Swaps in a minibinder against a Saccharothrix anti-sigma factor antagonist

The target is an anti-sigma factor antagonist from Saccharothrix: MTPTSGSRGPRAGFSCECRTGEGTTVITVSGEVDIVAADRIQDYLVRDGLGPDGIRLDLGGVTFMGVAGLAVLLHAADLCRDHGMDLTLVASPEVTRVVKLIDATSGLVDHLIPVGADPR

The starting minibinder is: MKKYANVDMMGRNRKTGKIDLLELKVEVKDYSDKEIEKVFDEGKEAFKEFYRKKHGTINLKTIIIIIRTPERVALKPIEMDNEN

All structures and binding effects here are computed, not measured.

Q: In the first trial, how does the binder swap p.Asp8Tyr compare in affinity with the starting design?

A: It is predicted to fall far short. Asp8, on the binder's first strand, rests against target Val67, and with tyrosine no reliable complex is predicted. The ring may be too bulky. The starting design remains the parent sequence, meaning the best design so far.

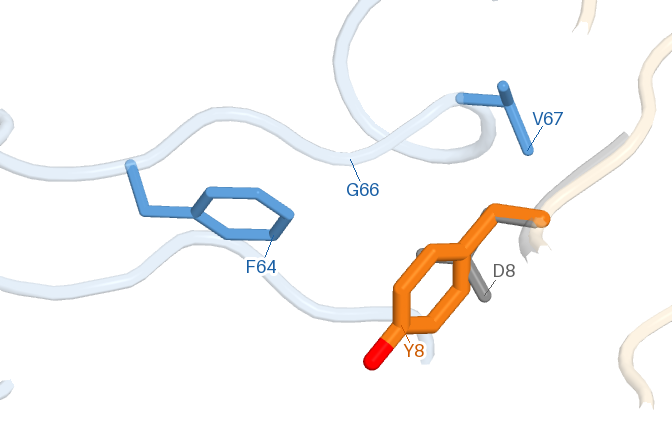
Binder swap p.Asp8Tyr, laid onto the parent's pose near target Phe64, Gly66 and Val67, with the old side chain gray, the new one orange and target residues blue. Each close-up shows one of several predicted models, with close polar atoms joined by dashes; the text goes by what most predictions agree on, which may be fewer bonds.

Q: Does p.Ile64Met lose or gain affinity relative to the parent sequence?

A: It loses predicted affinity. Ile64, on the binder's third strand, meets target Ile102, whereas methionine leaves the binding arrangement uncertain. A branched side chain may fit better than a flexible one, and Ile64 stays.

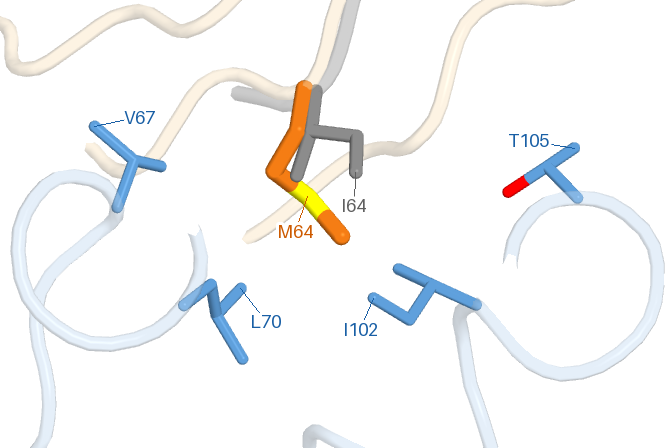
Binder swap p.Ile64Met with target Val67, Leu70, Ile102 and Thr105.

Q: Would p.Glu23Phe make a stronger or a weaker candidate?

A: Stronger, by prediction. Glu23, on the binder's second strand, has no consistent partner, while phenylalanine reaches target Ile35 and Val67. The binder shifts, and its Ile19 gains contact with target Leu74. A nonpolar ring probably suits this hydrophobic patch better than a charge does. The swap joins the parent sequence.

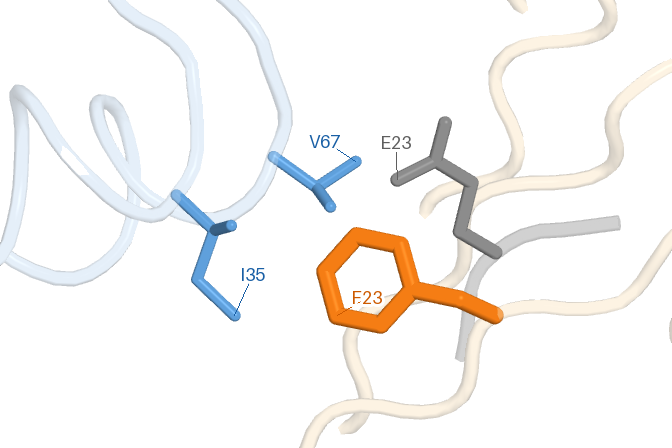
Binder swap p.Glu23Phe with target Ile35 and Val67.

Q: Does p.Leu21Gly improve binding, or is it a liability?

A: It is a large predicted liability and is dropped. Leu21, on the binder's second strand, covers target Val67 and Ala68, and the variant cannot be placed with confidence. Glycine removes that hydrophobic cover and may also loosen the strand.

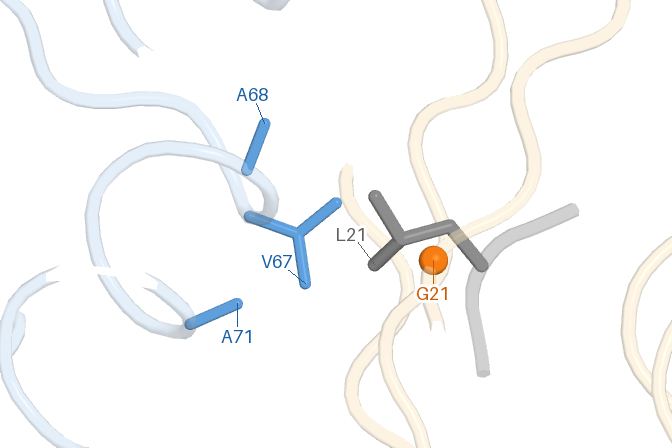
Binder swap p.Leu21Gly with target Val67, Ala68 and Ala71.

Q: Is p.Pro77Met likely to strengthen binding?

A: No, it is expected to weaken it greatly. Pro77, on the binder's fourth strand, only grazes target Leu101, yet methionine leaves no dependable pose. So light a contact does not explain the loss, though proline may help shape the backbone. Pro77 stays.

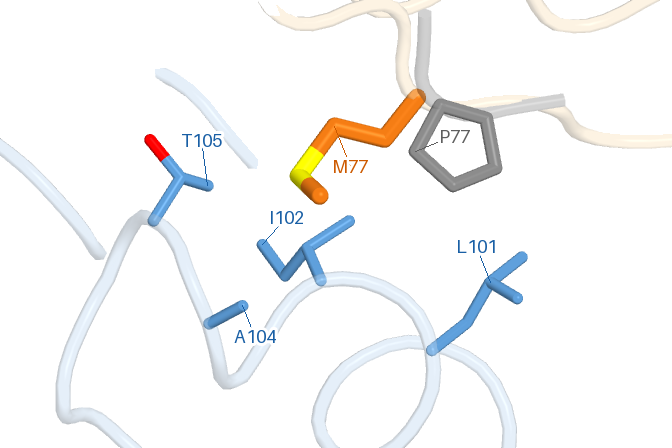
Binder swap p.Pro77Met with target Leu101, Ile102, Ala104 and Thr105.

Q: Is p.Ile64Ala worth synthesizing for tighter binding?

A: No, it is predicted to bind far worse. Binder Ile64 leans on target Ile102, and with alanine no convincing complex emerges. A methyl group is probably too short to fill the space, so isoleucine is retained.

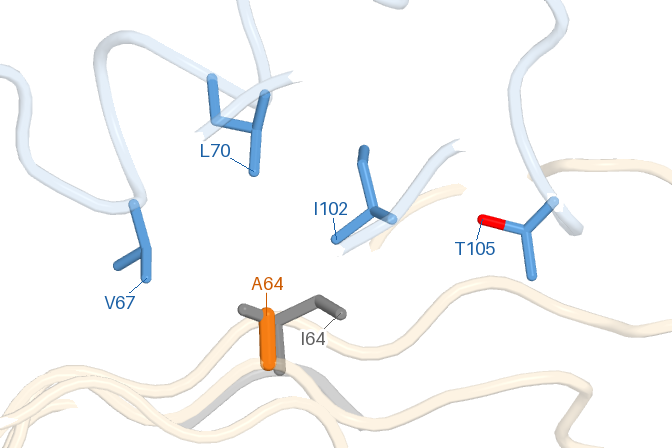
Binder swap p.Ile64Ala with target Val67, Leu70, Ile102 and Thr105.

Q: How does p.Ile66Gln compare in affinity with the parent sequence?

A: It is predicted to outperform it and is carried forward. Ile66, on the binder's third strand, touches target Gly66 and Val67. Glutamine keeps these contacts, adds target Phe64 and hydrogen bonds to the target backbone at Met65 and Val67.

The amide appears to satisfy backbone groups exposed where a loop enters a helix. That seems to outweigh the packing lost elsewhere, as binder Leu21 and Phe23 leave target Val67, and binder Leu75 leaves target Val98.

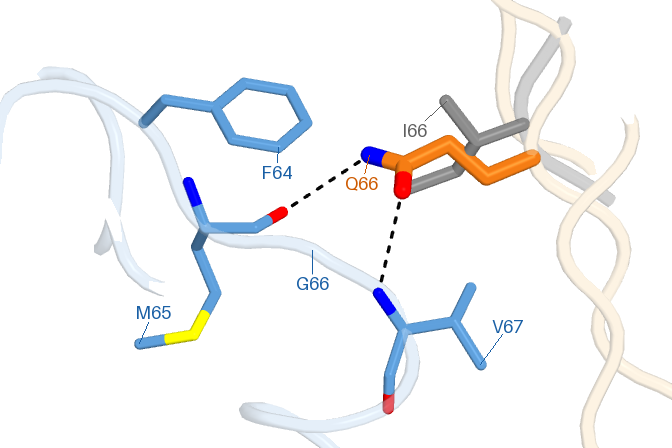
Binder swap p.Ile66Gln with target Phe64, Met65, Gly66 and Val67.

Q: With Phe23 and Gln66 now in the parent sequence, does p.Ile64Met lose or gain affinity?

A: It again loses computed affinity and is set aside. Methionine keeps isoleucine's contact with target Ile102 and also reaches target Leu70, but binder Asp8 parts from target Val67. The longer chain may disturb the neighboring fit.

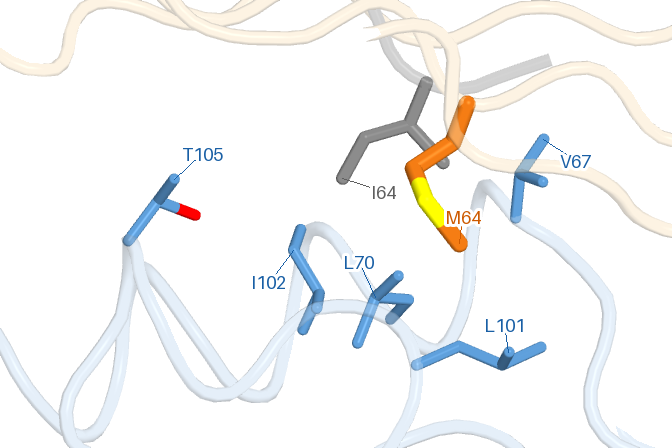
Binder swap p.Ile64Met with target Val67, Leu70, Leu101, Ile102 and Thr105.

Q: Would p.Thr62Asn be a stronger or a weaker candidate?

A: Neither, as its predicted binding is about equal. Both threonine and asparagine sit against target Thr105 from the binder's third strand. These small polar residues seem interchangeable here, and the parent sequence stands.

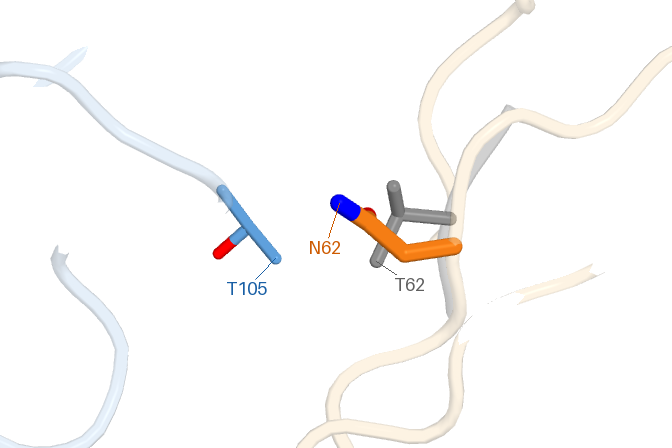
Binder swap p.Thr62Asn with target Thr105.

Q: Does p.Phe23Met help binding, or is it a liability?

A: Neither, since its modelled effect is about neutral. Methionine meets target Ile35 just as phenylalanine does, suggesting that this spot needs hydrophobic bulk but not necessarily a ring. The binder keeps Phe23.

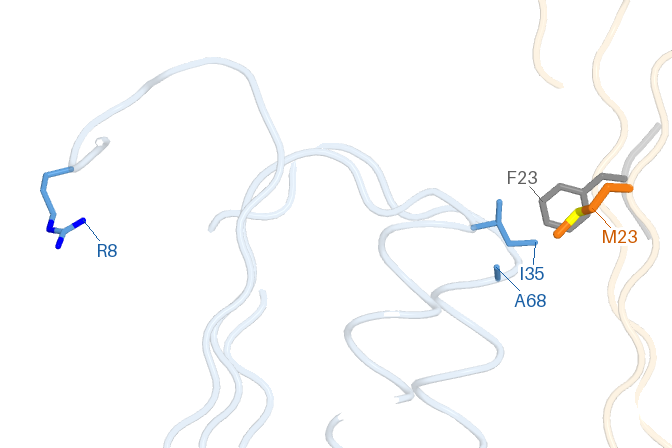
Binder swap p.Phe23Met with target Arg8, Ile35 and Ala68.

Q: Is p.Thr62Trp likely to strengthen binding?

A: Yes, stronger binding is predicted. Threonine contacts only target Thr105, whereas tryptophan also reaches target Leu74 and hydrogen bonds to the Thr105 backbone. Elsewhere, binder Met10 picks up target Leu70, and binder Glu79 meets target Thr105. The indole probably helps by pairing a broad nonpolar face with a hydrogen bond donor. Trp62 enters the parent sequence.

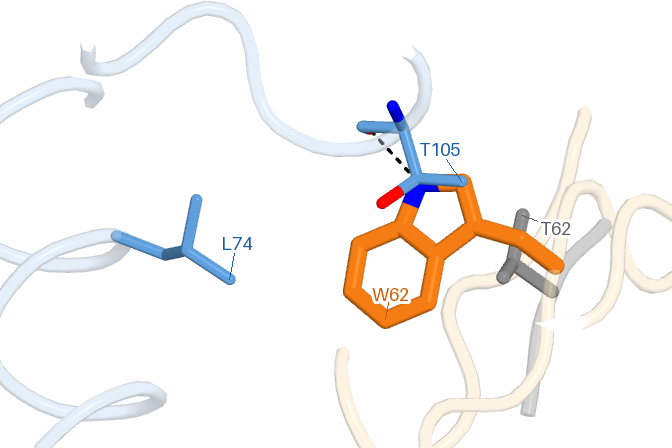
Binder swap p.Thr62Trp with target Leu74 and Thr105.

Q: Is p.Ile19Tyr worth making if the goal is tighter binding?

A: No, its computed binding is far worse, so Ile19 stays on the binder's second strand. Both side chains touch target Leu74, but with tyrosine, binder Leu75 loses target Leu101 and binder Glu79 loses target Thr105. The larger ring may tilt the fourth strand away.

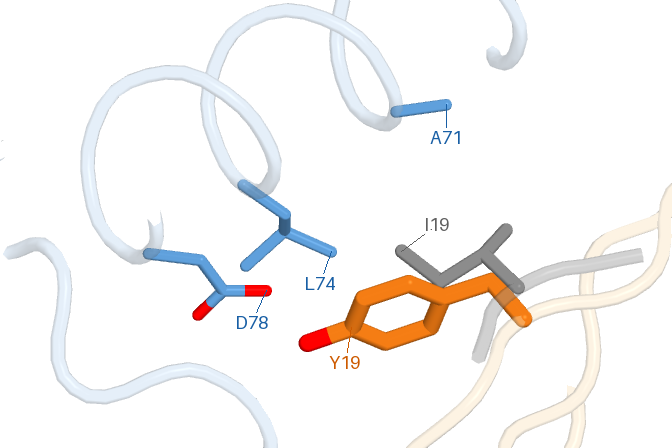
Binder swap p.Ile19Tyr with target Ala71, Leu74 and Asp78.

Q: How does the affinity of p.Asp8Ile compare with that of the parent sequence?

A: It falls far short in the prediction. Isoleucine preserves aspartate's contact with target Val67, and binder Trp62, Ile64 and Pro77 gain interactions with target Thr105, Val67 and Leu101, respectively. However, binder Ile19 leaves target Leu74, and binder Gln66 loses both target Phe64 and its hydrogen bond to the Met65 backbone.

As with tyrosine, a bulkier, uncharged side chain here may unsettle the surrounding fit. The binder keeps Asp8.

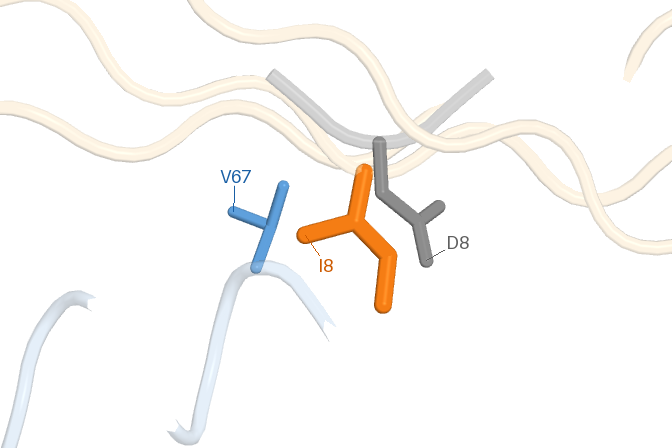
Binder swap p.Asp8Ile with target Val67.

Q: Does p.Met10Trp gain or lose affinity?

A: It loses a great deal of predicted affinity and is discarded. Met10, on the binder's first strand, nestles against target Val67, Leu70, Ala71 and Leu74. Tryptophan yields no trustworthy placement, probably because its rigid rings cannot fit this helix face.

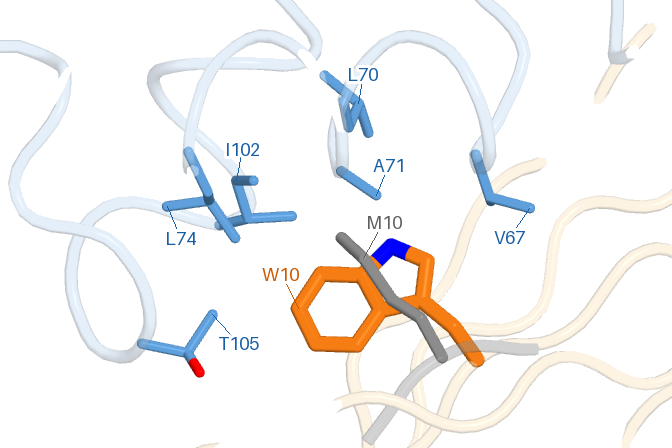
Binder swap p.Met10Trp with target Val67, Leu70, Ala71, Leu74, Ile102 and Thr105.

Q: Would p.Gly17His make a stronger or a weaker binder?

A: Neither, as it is modelled as roughly equivalent. At this position on the binder's second strand, neither residue holds a lasting contact with the target, which may explain the tolerance. Gly17 remains.

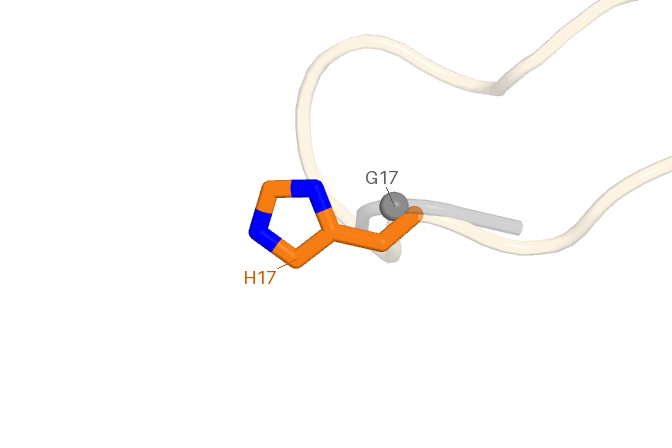
Binder swap p.Gly17His, with no target residue near enough to draw.

Q: Is p.Arg68Gln an improvement or a liability?

A: It is predicted to be about neutral. Arg68, on the binder's third strand, forms a salt bridge with target Glu32 and lies against target Phe64. Glutamine keeps only the packing, so the bridge seems to add little. The parent sequence is unchanged.

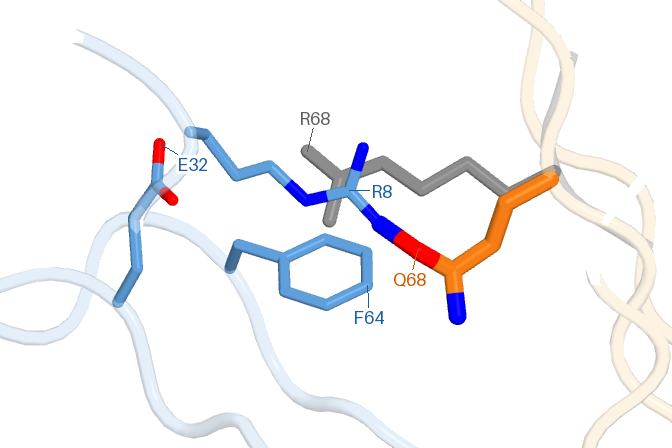
Binder swap p.Arg68Gln with target Arg8, Glu32 and Phe64.

Q: Is p.Gly17Asn likely to tighten binding?

A: No, little change is expected. Asparagine brushes target Asp78, where glycine has no regular contact, and binder Arg68 loses its salt bridge with target Glu32. Neither difference appears to matter much, and the swap is not kept.

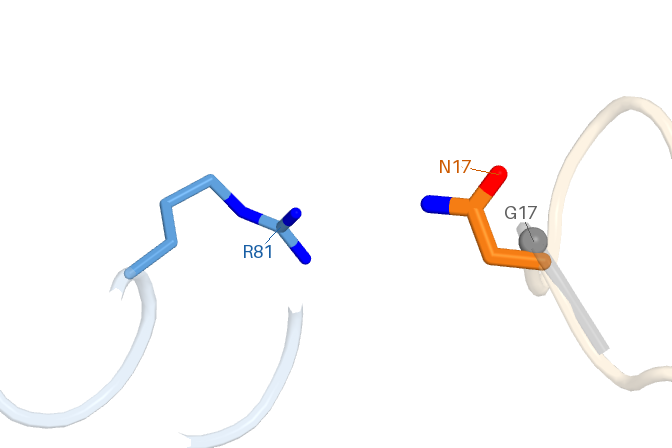
Binder swap p.Gly17Asn with target Arg81.

The best design from these trials carries p.Glu23Phe, p.Ile66Gln and p.Thr62Trp. It has a confidently modelled interface and is predicted to bind far better than the start. Its sequence is: MKKYANVDMMGRNRKTGKIDLLFLKVEVKDYSDKEIEKVFDEGKEAFKEFYRKKHGTINLKWIIIQIRTPERVALKPIEMDNEN

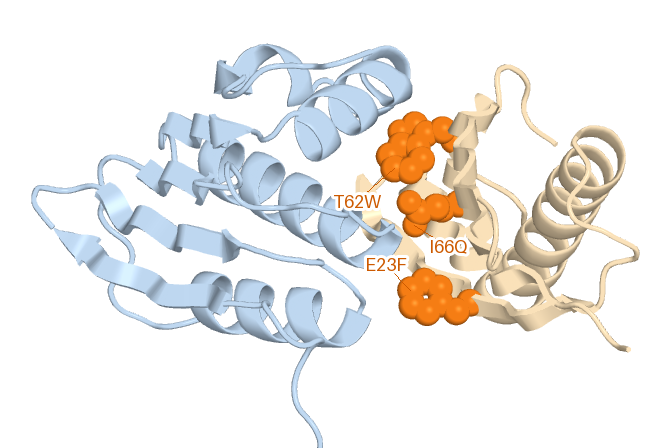
The final complex, with the target pale blue, the binder pale orange and the side chains that differ from the start as orange spheres.

The predictions favor a binder whose strands cover the target's hydrophobic helices and offer hydrogen bonds to its backbone. On the binder, that means a sizeable nonpolar residue at position 23, phenylalanine or methionine, against target Ile35. It also means glutamine at 66 for the backbone of target Met65 and Val67, and tryptophan at 62 to span target Leu74 and Thr105.

Around these, the predictions favor keeping binder Asp8 beside target Val67, flexible Met10 along that same helix, and branched Ile19 and Ile64 against target Leu74 and Ile102. They argue against added bulk at binder positions 8, 10 and 19, a shorter or longer chain at 64, glycine in place of Leu21, and methionine in place of Pro77. Binder positions 17 and 68 tolerate the swaps tried, and the salt bridge to target Glu32 appears dispensable.